User: Here is a LysR family transcriptional regulator from Paenibacillus, possibly just one domain, and a 91-residue minibinder.

Target: MGDIRFGMNKAQIELIVRISEEGSFSKAGGKLNMTQPAVSRAVAAIETELNTVLILRNRKNKLVFTELGELILISFRNILSEFTKIEEFVAAKR

Starting design: PSILERLRERIEAVAAQVPDPRKRRVARVKGNYVLRLVAAGAELEAMRVAMEDFVERVLIYVGGEPSPELRRRIAEFEELAGAYLREREAQ

A model of the two together, with the target as the first chain:
Amino acid sequence: MGDIRFGMNKAQIELIVRISEEGSFSKAGGKLNMTQPAVSRAVAAIETELNTVLILRNRKNKLVFTELGELILISFRNILSEFTKIEEFVAAKR
Amino acid sequence: PSILERLRERIEAVAAQVPDPRKRRVARVKGNYVLRLVAAGAELEAMRVAMEDFVERVLIYVGGEPSPELRRRIAEFEELAGAYLREREAQ
Repeated sequence: MGDIRFGMNKAQIELIVRISEEGSFSKAGGKLNMTQPAVSRAVAAIETELNTVLILRNRKNKLVFTELGELILISFRNILSEFTKIEEFVAAKR
Repeated sequence: PSILERLRERIEAVAAQVPDPRKRRVARVKGNYVLRLVAAGAELEAMRVAMEDFVERVLIYVGGEPSPELRRRIAEFEELAGAYLREREAQ
């Protein structure tokens, strides 16, 4: 049995989703106030935590997600959507 | 030995420098992607980017100042990879 264990936080999930939206580490970094090297280190840590590769670099900084990366992206987007719903519930009660 | 066999040896020599087994496994996946692109006759820029991505990931995982041995293994990989890409470009 492989060890499929992770301890990710919301910021790491936001990073992966933002990378998918922006299409480059540099642009995603700009939106999150991170340098491109900091983005690269964070992605490396995330892929180590997940014990898989999510993101392939193909050419001219065009990002390609692995097949598993695409599936994980769907889940990450859903997780962020749930955080947003919670925030909206709290705001509505104020 | 074929270019693929020579590249595989150089990639493994670099990846072996990553001490942590989980990080080393991820680095090897990146290295295998380089080999798949070369085997498929991919575009030169795609191969170049994948080769650079592999080295960058190893450097991130090792951290700090690379040891003389790691620097040598990377140089050997980059020399072979560069020569291959230049030969492909000239064709």

How does the design sit?

Reply: Binder helix 2 lies along target residues 47 to 56, where a helix runs into a loop. Binder helix 3 reaches from target R57, N58 and R59 in that loop to the helix carrying S40 and A44. Every structure and binding effect here is predicted by computation, not measured. Each round is compared with the reference, the best design so far.

User: Round 1 edits binder helix 3, where E45 rests against target R59, D53 touches target R57, and E56 forms a salt bridge with that same arginine. Can I order E45D, D53Q and E56P without worrying about losing binding?

Reply: No, predicted binding drops sharply, and no reliable pose emerges. Proline may disrupt the helix, and two acids facing an arginine are gone, but the edits cannot be separated.

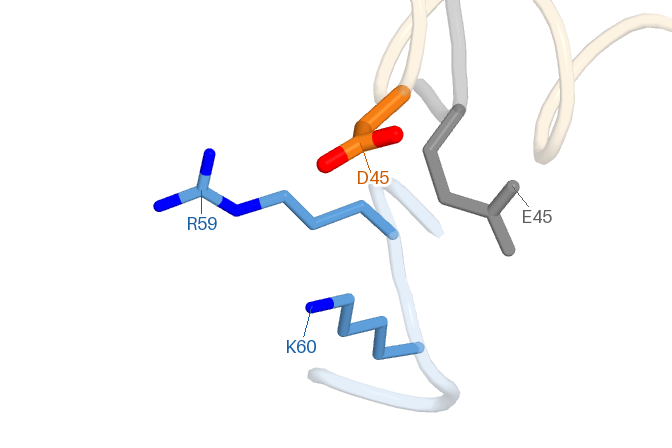
E45D laid onto the reference pose near target R59 and K60, with the old side chain gray, the new one orange and target residues blue. Each close-up shows one of several predicted models, with close polar atoms joined by dashes; only those that persist from model to model count as bonds in the text.

User: Binder A46, on helix 3, only grazes target N58 and R59. Does A46Q improve binding?

Reply: No, it makes predicted binding much worse, leaving the binder's placement uncertain. The alanine's faint contacts do not explain so large a loss.

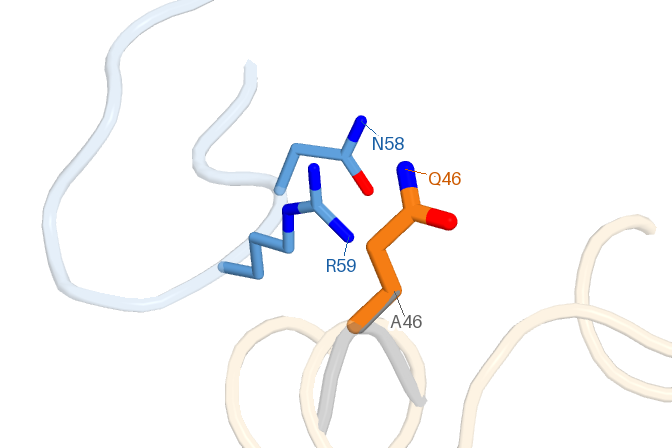
A46Q overlaid on the reference pose beside target N58 and R59.

User: Next are Y33H, E45D and I60Y. Y33 leans on target L56, E45 on target R59, and I60 on target S40 and R41. Does this variant bind less well than the reference?

Reply: Yes, far less well in the prediction, with no dependable pose. Histidine offers less nonpolar surface and tyrosine needs more room; either might contribute.

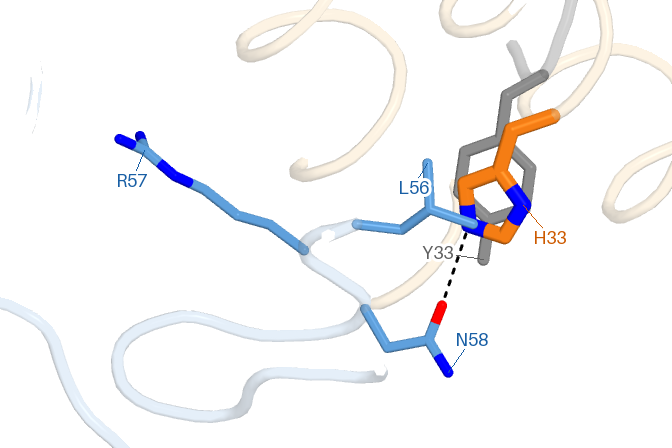
Y33H with target L56, R57 and N58.

User: K30 touches target V53 and hydrogen-bonds to the target's I55 backbone. A46 skims the target loop, and G63, in a binder loop, has no lasting contact. What happens to affinity with K30Y, A46D and G63E?

Reply: Predicted affinity falls steeply, and the complex is poorly defined. Tyrosine may be unable to reproduce lysine's backbone bond, though the added acids could also matter.

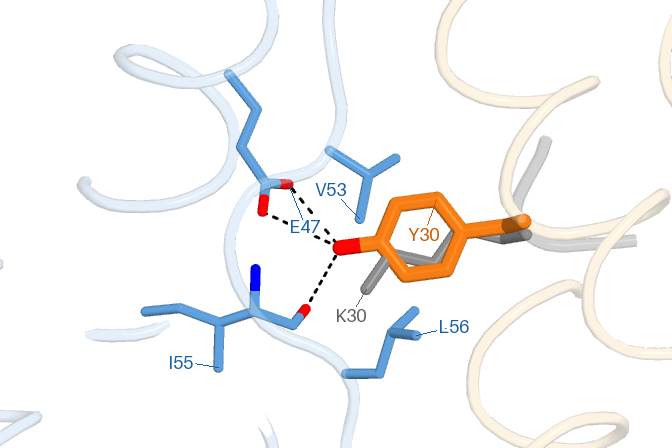
K30Y near target E47, V53, I55 and L56.

User: R22 hydrogen-bonds to the target backbone at T48 and E49, V29 sits against target V53, and D53 meets target R57. Pick the word for binding with R22N, V29K and D53E: stronger or weaker?

Reply: Much weaker, as modelled, with no convincing pose. Asparagine may fall short of the backbone, and lysine puts charge against a nonpolar valine.

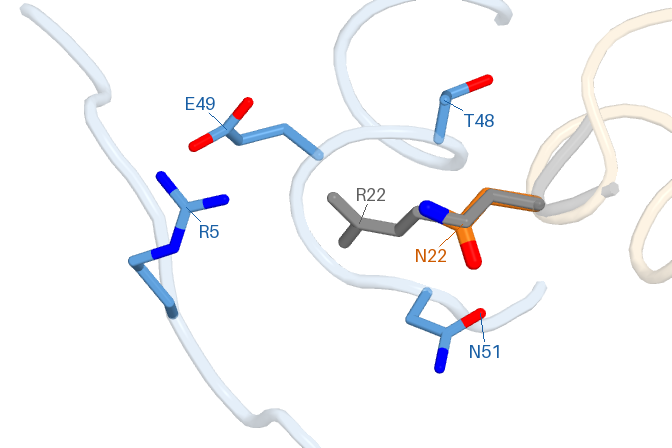
R22N laid onto the reference pose near target T48, E49 and N51.

User: Round 6 changes only K30, with its contact to target V53 and bond to the target's I55 backbone. Can I order K30R without losing binding?

Reply: No, binding is predicted to drop. R30 keeps both contacts and adds a salt bridge to target E47, but the binder shifts. D53 gains contacts with target L56 and R57, while R22 and K23 lose their hold on the target's T48 region, which may outweigh the gains.

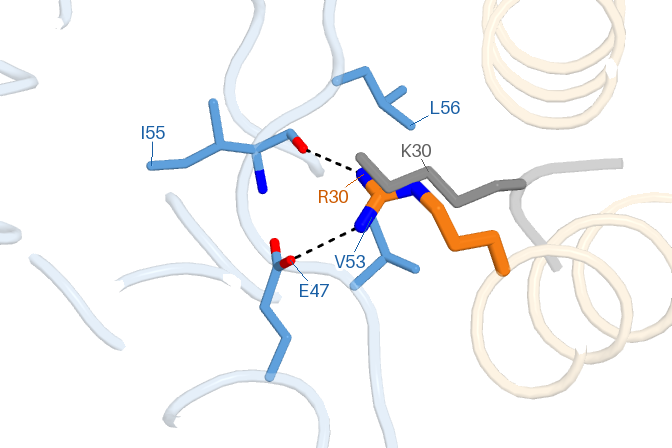
K30R among target E47, V53, I55 and L56.

User: R22 bonds to the target's T48 and E49 backbone, while E45 and D53 touch target R59 and R57, respectively. Do R22Q, E45F and D53S improve binding?

Reply: No, computed binding is far worse, and no trustworthy pose appears. Removing three charged contact residues together may cost too much polar pairing.

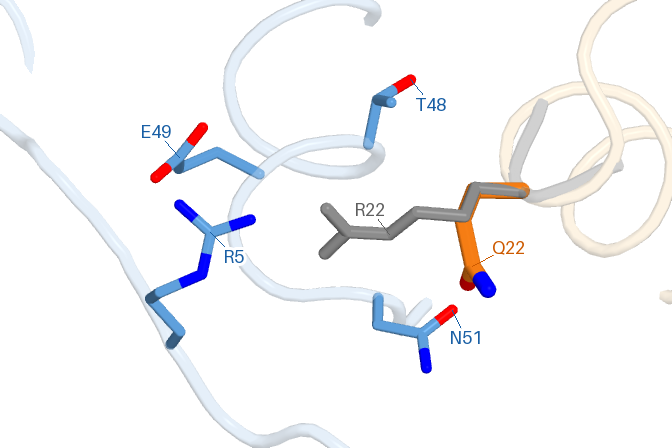
R22Q overlaid on the reference pose near target T48, E49 and N51.

User: V26, on binder helix 2, lies against target E47 and V53. Does the V26L variant bind less well than the reference?

Reply: No, it is predicted to bind better, so V26L enters the reference. L26 nestles against target T48, T52 and V53, and E56 gains a hydrogen bond to target S40, although K30 leaves target V53 and Y61 leaves target A44. Leucine's extra reach probably fills the corner between the target's helix and loop more fully.

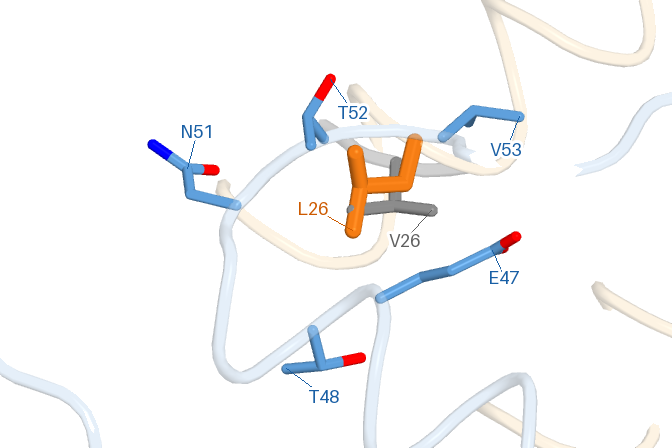
V26L with target E47, T48, T52 and V53.

User: In this reference, K30 retains its bond to the target's I55 backbone. What happens to affinity when K30R is introduced here?

Reply: Predicted affinity falls greatly, and the binder cannot be placed with confidence. The contacts do not explain why the loss is larger than before.

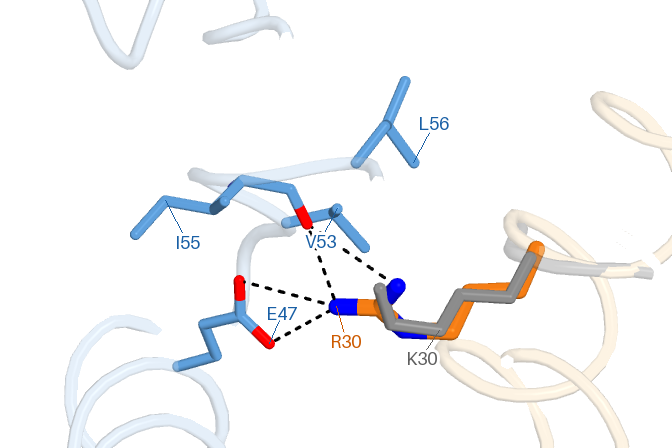
K30R close to target E47, V53 and I55.

User: Now L26M, V49S and Y61L. L26 contacts target T48, T52 and V53; V49 covers target R57 through R59; Y61 hydrogen-bonds to target T48. Stronger or weaker?

Reply: Far weaker, by prediction. M26 touches target E47, T48, N51 and V53, but S49 keeps only target R57, and L61 has no stable contact. R22 and K23 also lose target T48. New contacts from K30 and D53 to the target loop apparently cannot make up for these losses.

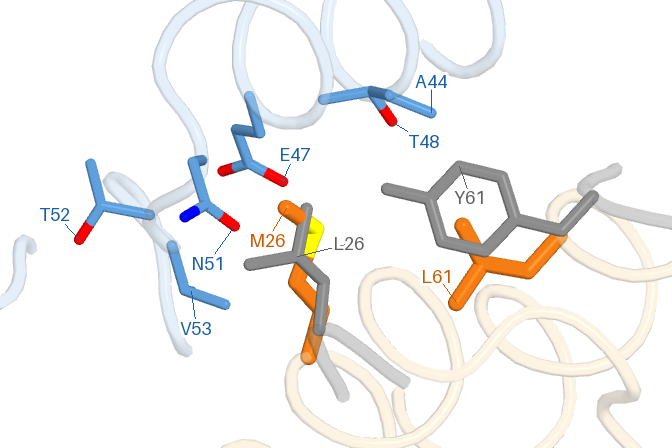
L26M and Y61L near target A44, E47, T48 and V53.

User: R25 hydrogen-bonds to target N51, backbone included. Binder R57 touches target A44 and pairs with target E47, and I60 rests on target S40 and R41. Can I order R25L, R57M and I60K without worry?

Reply: No, expect a large drop in binding, with no credible pose. Leucine cannot make R25's side-chain hydrogen bonds, and K60 may be repelled by target R41, but neither effect is isolated.

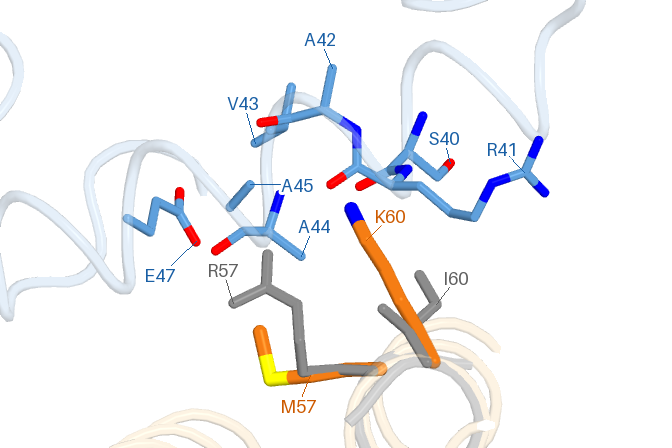
R57M and I60K laid onto the reference pose near target S40, R41, A44 and E47.

User: Round 12 has L44P, A46Q and R57F. L44 makes no lasting target contact, A46 brushes target N58, and binder R57 has its contact with target A44 and salt bridge to target E47. Do they improve binding?

Reply: Yes, predicted binding improves, and all three join the reference. F57 settles against target F25, S40, V43 and A44, Q46 touches target R59, and P44 stays clear of the target. L26 gains target E47, while Y61 loses its bond to target T48. An aromatic ring plausibly suits that largely nonpolar patch, though it cannot be credited alone. A46Q, so costly by itself earlier, is tolerated in this combination.

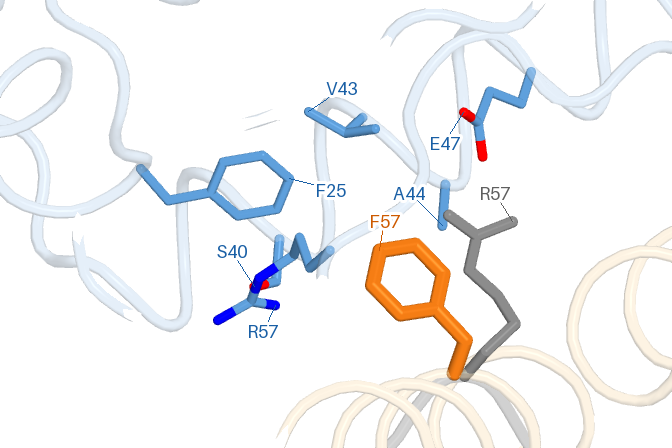
R57F with target F25, S40, V43 and A44.

User: K23 touches target T48, L37 grazes target N58, and E56 bonds to target S40 and pairs with target R57. With K23H, L37D and E56Y, does the design bind less well?

Reply: Yes, much less well in the model. H23 hydrogen-bonds to target T48 and Y56 to target Q36 and S40, while D37 makes no lasting contact. Y56 still touches target R57 but cannot form the salt bridge, and L26 loses target V53 and Y33 loses target N58. Those losses may outweigh the new bonds.

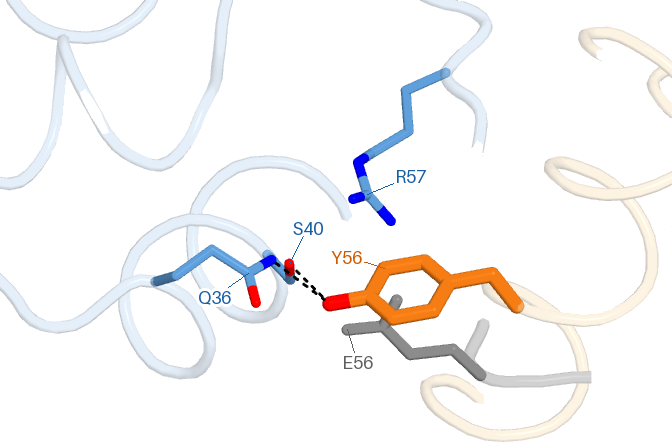
E56Y beside target Q36, S40 and R57.

User: R36 just reaches target L56, Q46 touches target R59, and E56 links target S40 and R57. What happens to affinity with R36Q, Q46K and E56D?

Reply: Computed affinity falls a long way. The binder shifts: K46 pairs with target E67, D56 switches to target R59, and Q36 has no stable contact. R25 loses the target's N51 backbone, and L26 loses target T52. The new charge pairs may favor a poorer placement.

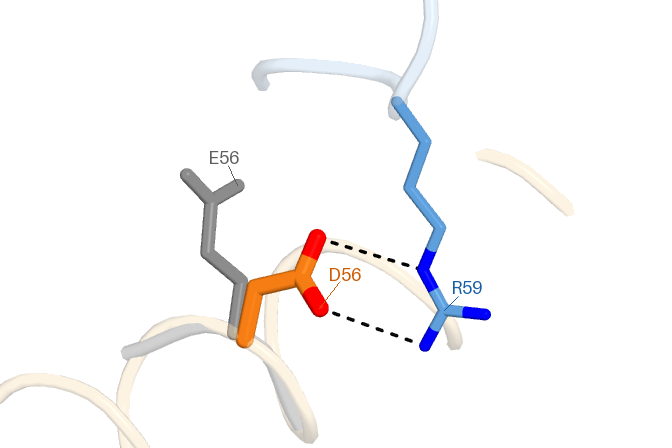
E56D near target R59, with the old binder laid onto the new pose.

User: L26 sits against target E47, T52 and V53. Y33 lies along target L56 and N58, hydrogen-bonding to the latter, and E56 holds target S40 and R57. Is binding stronger or weaker with L26W, Y33L and E56L?

Reply: Predicted to be much weaker, with the pose unresolved. Tryptophan may overfill the corner, and the leucines cannot supply the polar bonds they displace.

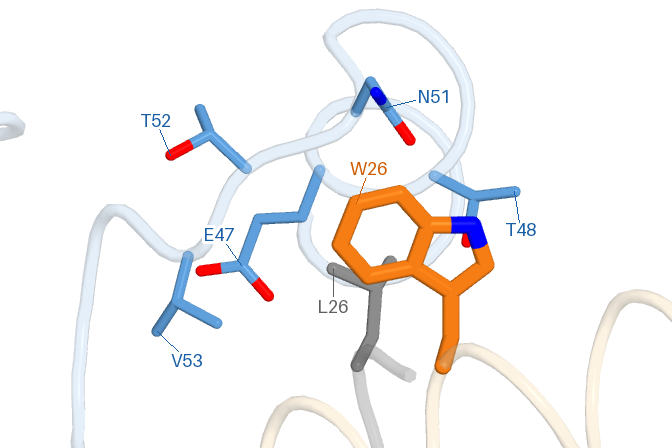
L26W with target E47, T48, T52 and V53.

User: R22 now only skims target N51, as L37 does target N58, while D53 forms a salt bridge with target R57. Can I order R22M, L37K and D53R without losing binding?

Reply: No, predicted binding drops heavily, and no clear pose forms. Reversing the charge opposite target R57 is a plausible cause, though not tested alone.

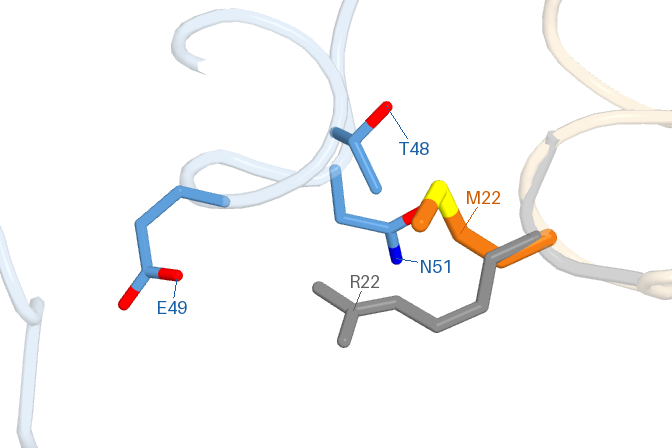
R22M overlaid on the reference pose near target T48, E49 and N51.

User: A15, on binder helix 1, has no lasting target contact. K30 bonds to the target's I55 backbone, and V49 covers target R57 through R59. Do A15V, K30R and V49I improve binding?

Reply: Yes, the prediction improves, and all three are kept. R30 preserves the backbone bond and pairs with target E47. I49 touches the same residues as valine, V15 stays off the interface, and F57 loses target S40. Perhaps R30 fits now because binder position 57 no longer competes for target E47, but the companion edits could equally be responsible.

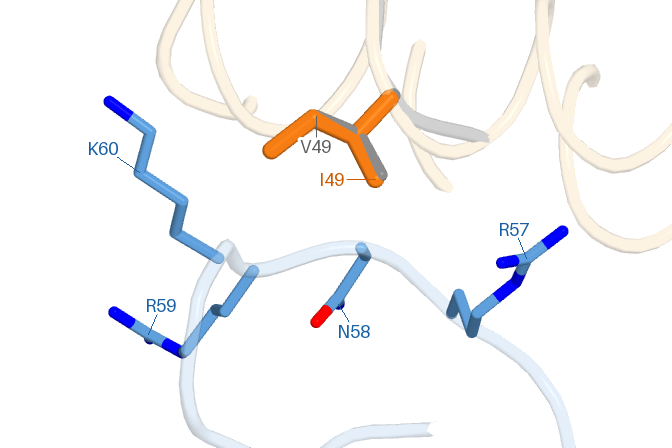
V49I against target R57, N58 and R59.

User: Which design is best overall?

Reply: The one from round 17, carrying A15V, V26L, K30R, L44P, A46Q, V49I and R57F. Its interface is confidently modelled, and it is predicted to bind far better than the start.

Final design: PSILERLRERIEAVVAQVPDPRKRRLARVRGNYVLRLVAAGAEPEQMRIAMEDFVEFVLIYVGGEPSPELRRRIAEFEELAGAYLREREAQ

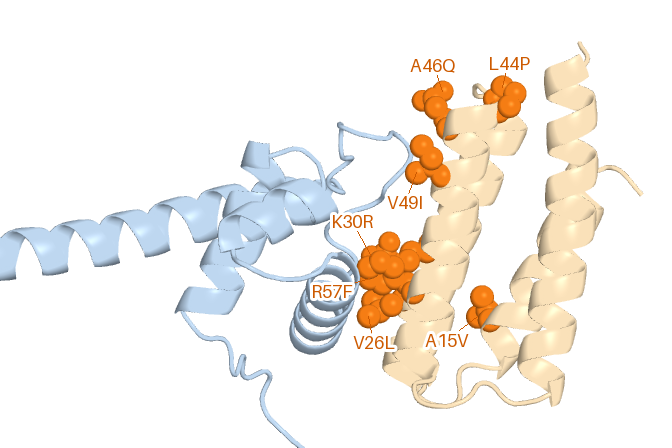
The whole final complex, with the target pale blue, the binder pale orange and the changed side chains as orange spheres.

User: What does this target want from a binder?

Reply: On binder helix 2, the predictions favor leucine at 26, the only gain shown by a lone edit, beside a small nonpolar residue at 29 against target V53. Around them, R22 and R25 bond to the target backbone at T48 and N51, K23 touches target T48, and Y33 lies along target L56 and N58. Position 30 suits a long basic side chain reaching the target's I55 backbone, with arginine favored only in the final combination.

On helix 3, they favor branched nonpolar residues at 49 and 60, acids at 53 and 56 facing target R57, and phenylalanine at 57 against target F25, V43 and A44.

They disfavor removing those acids, putting charge at 29 or 60, shrinking 49, and changes that shift helix 2 off the target's T48 region. Most of these warnings come from combined edits, and A46Q and K30R show how much an edit's predicted effect can depend on the rest of the binder.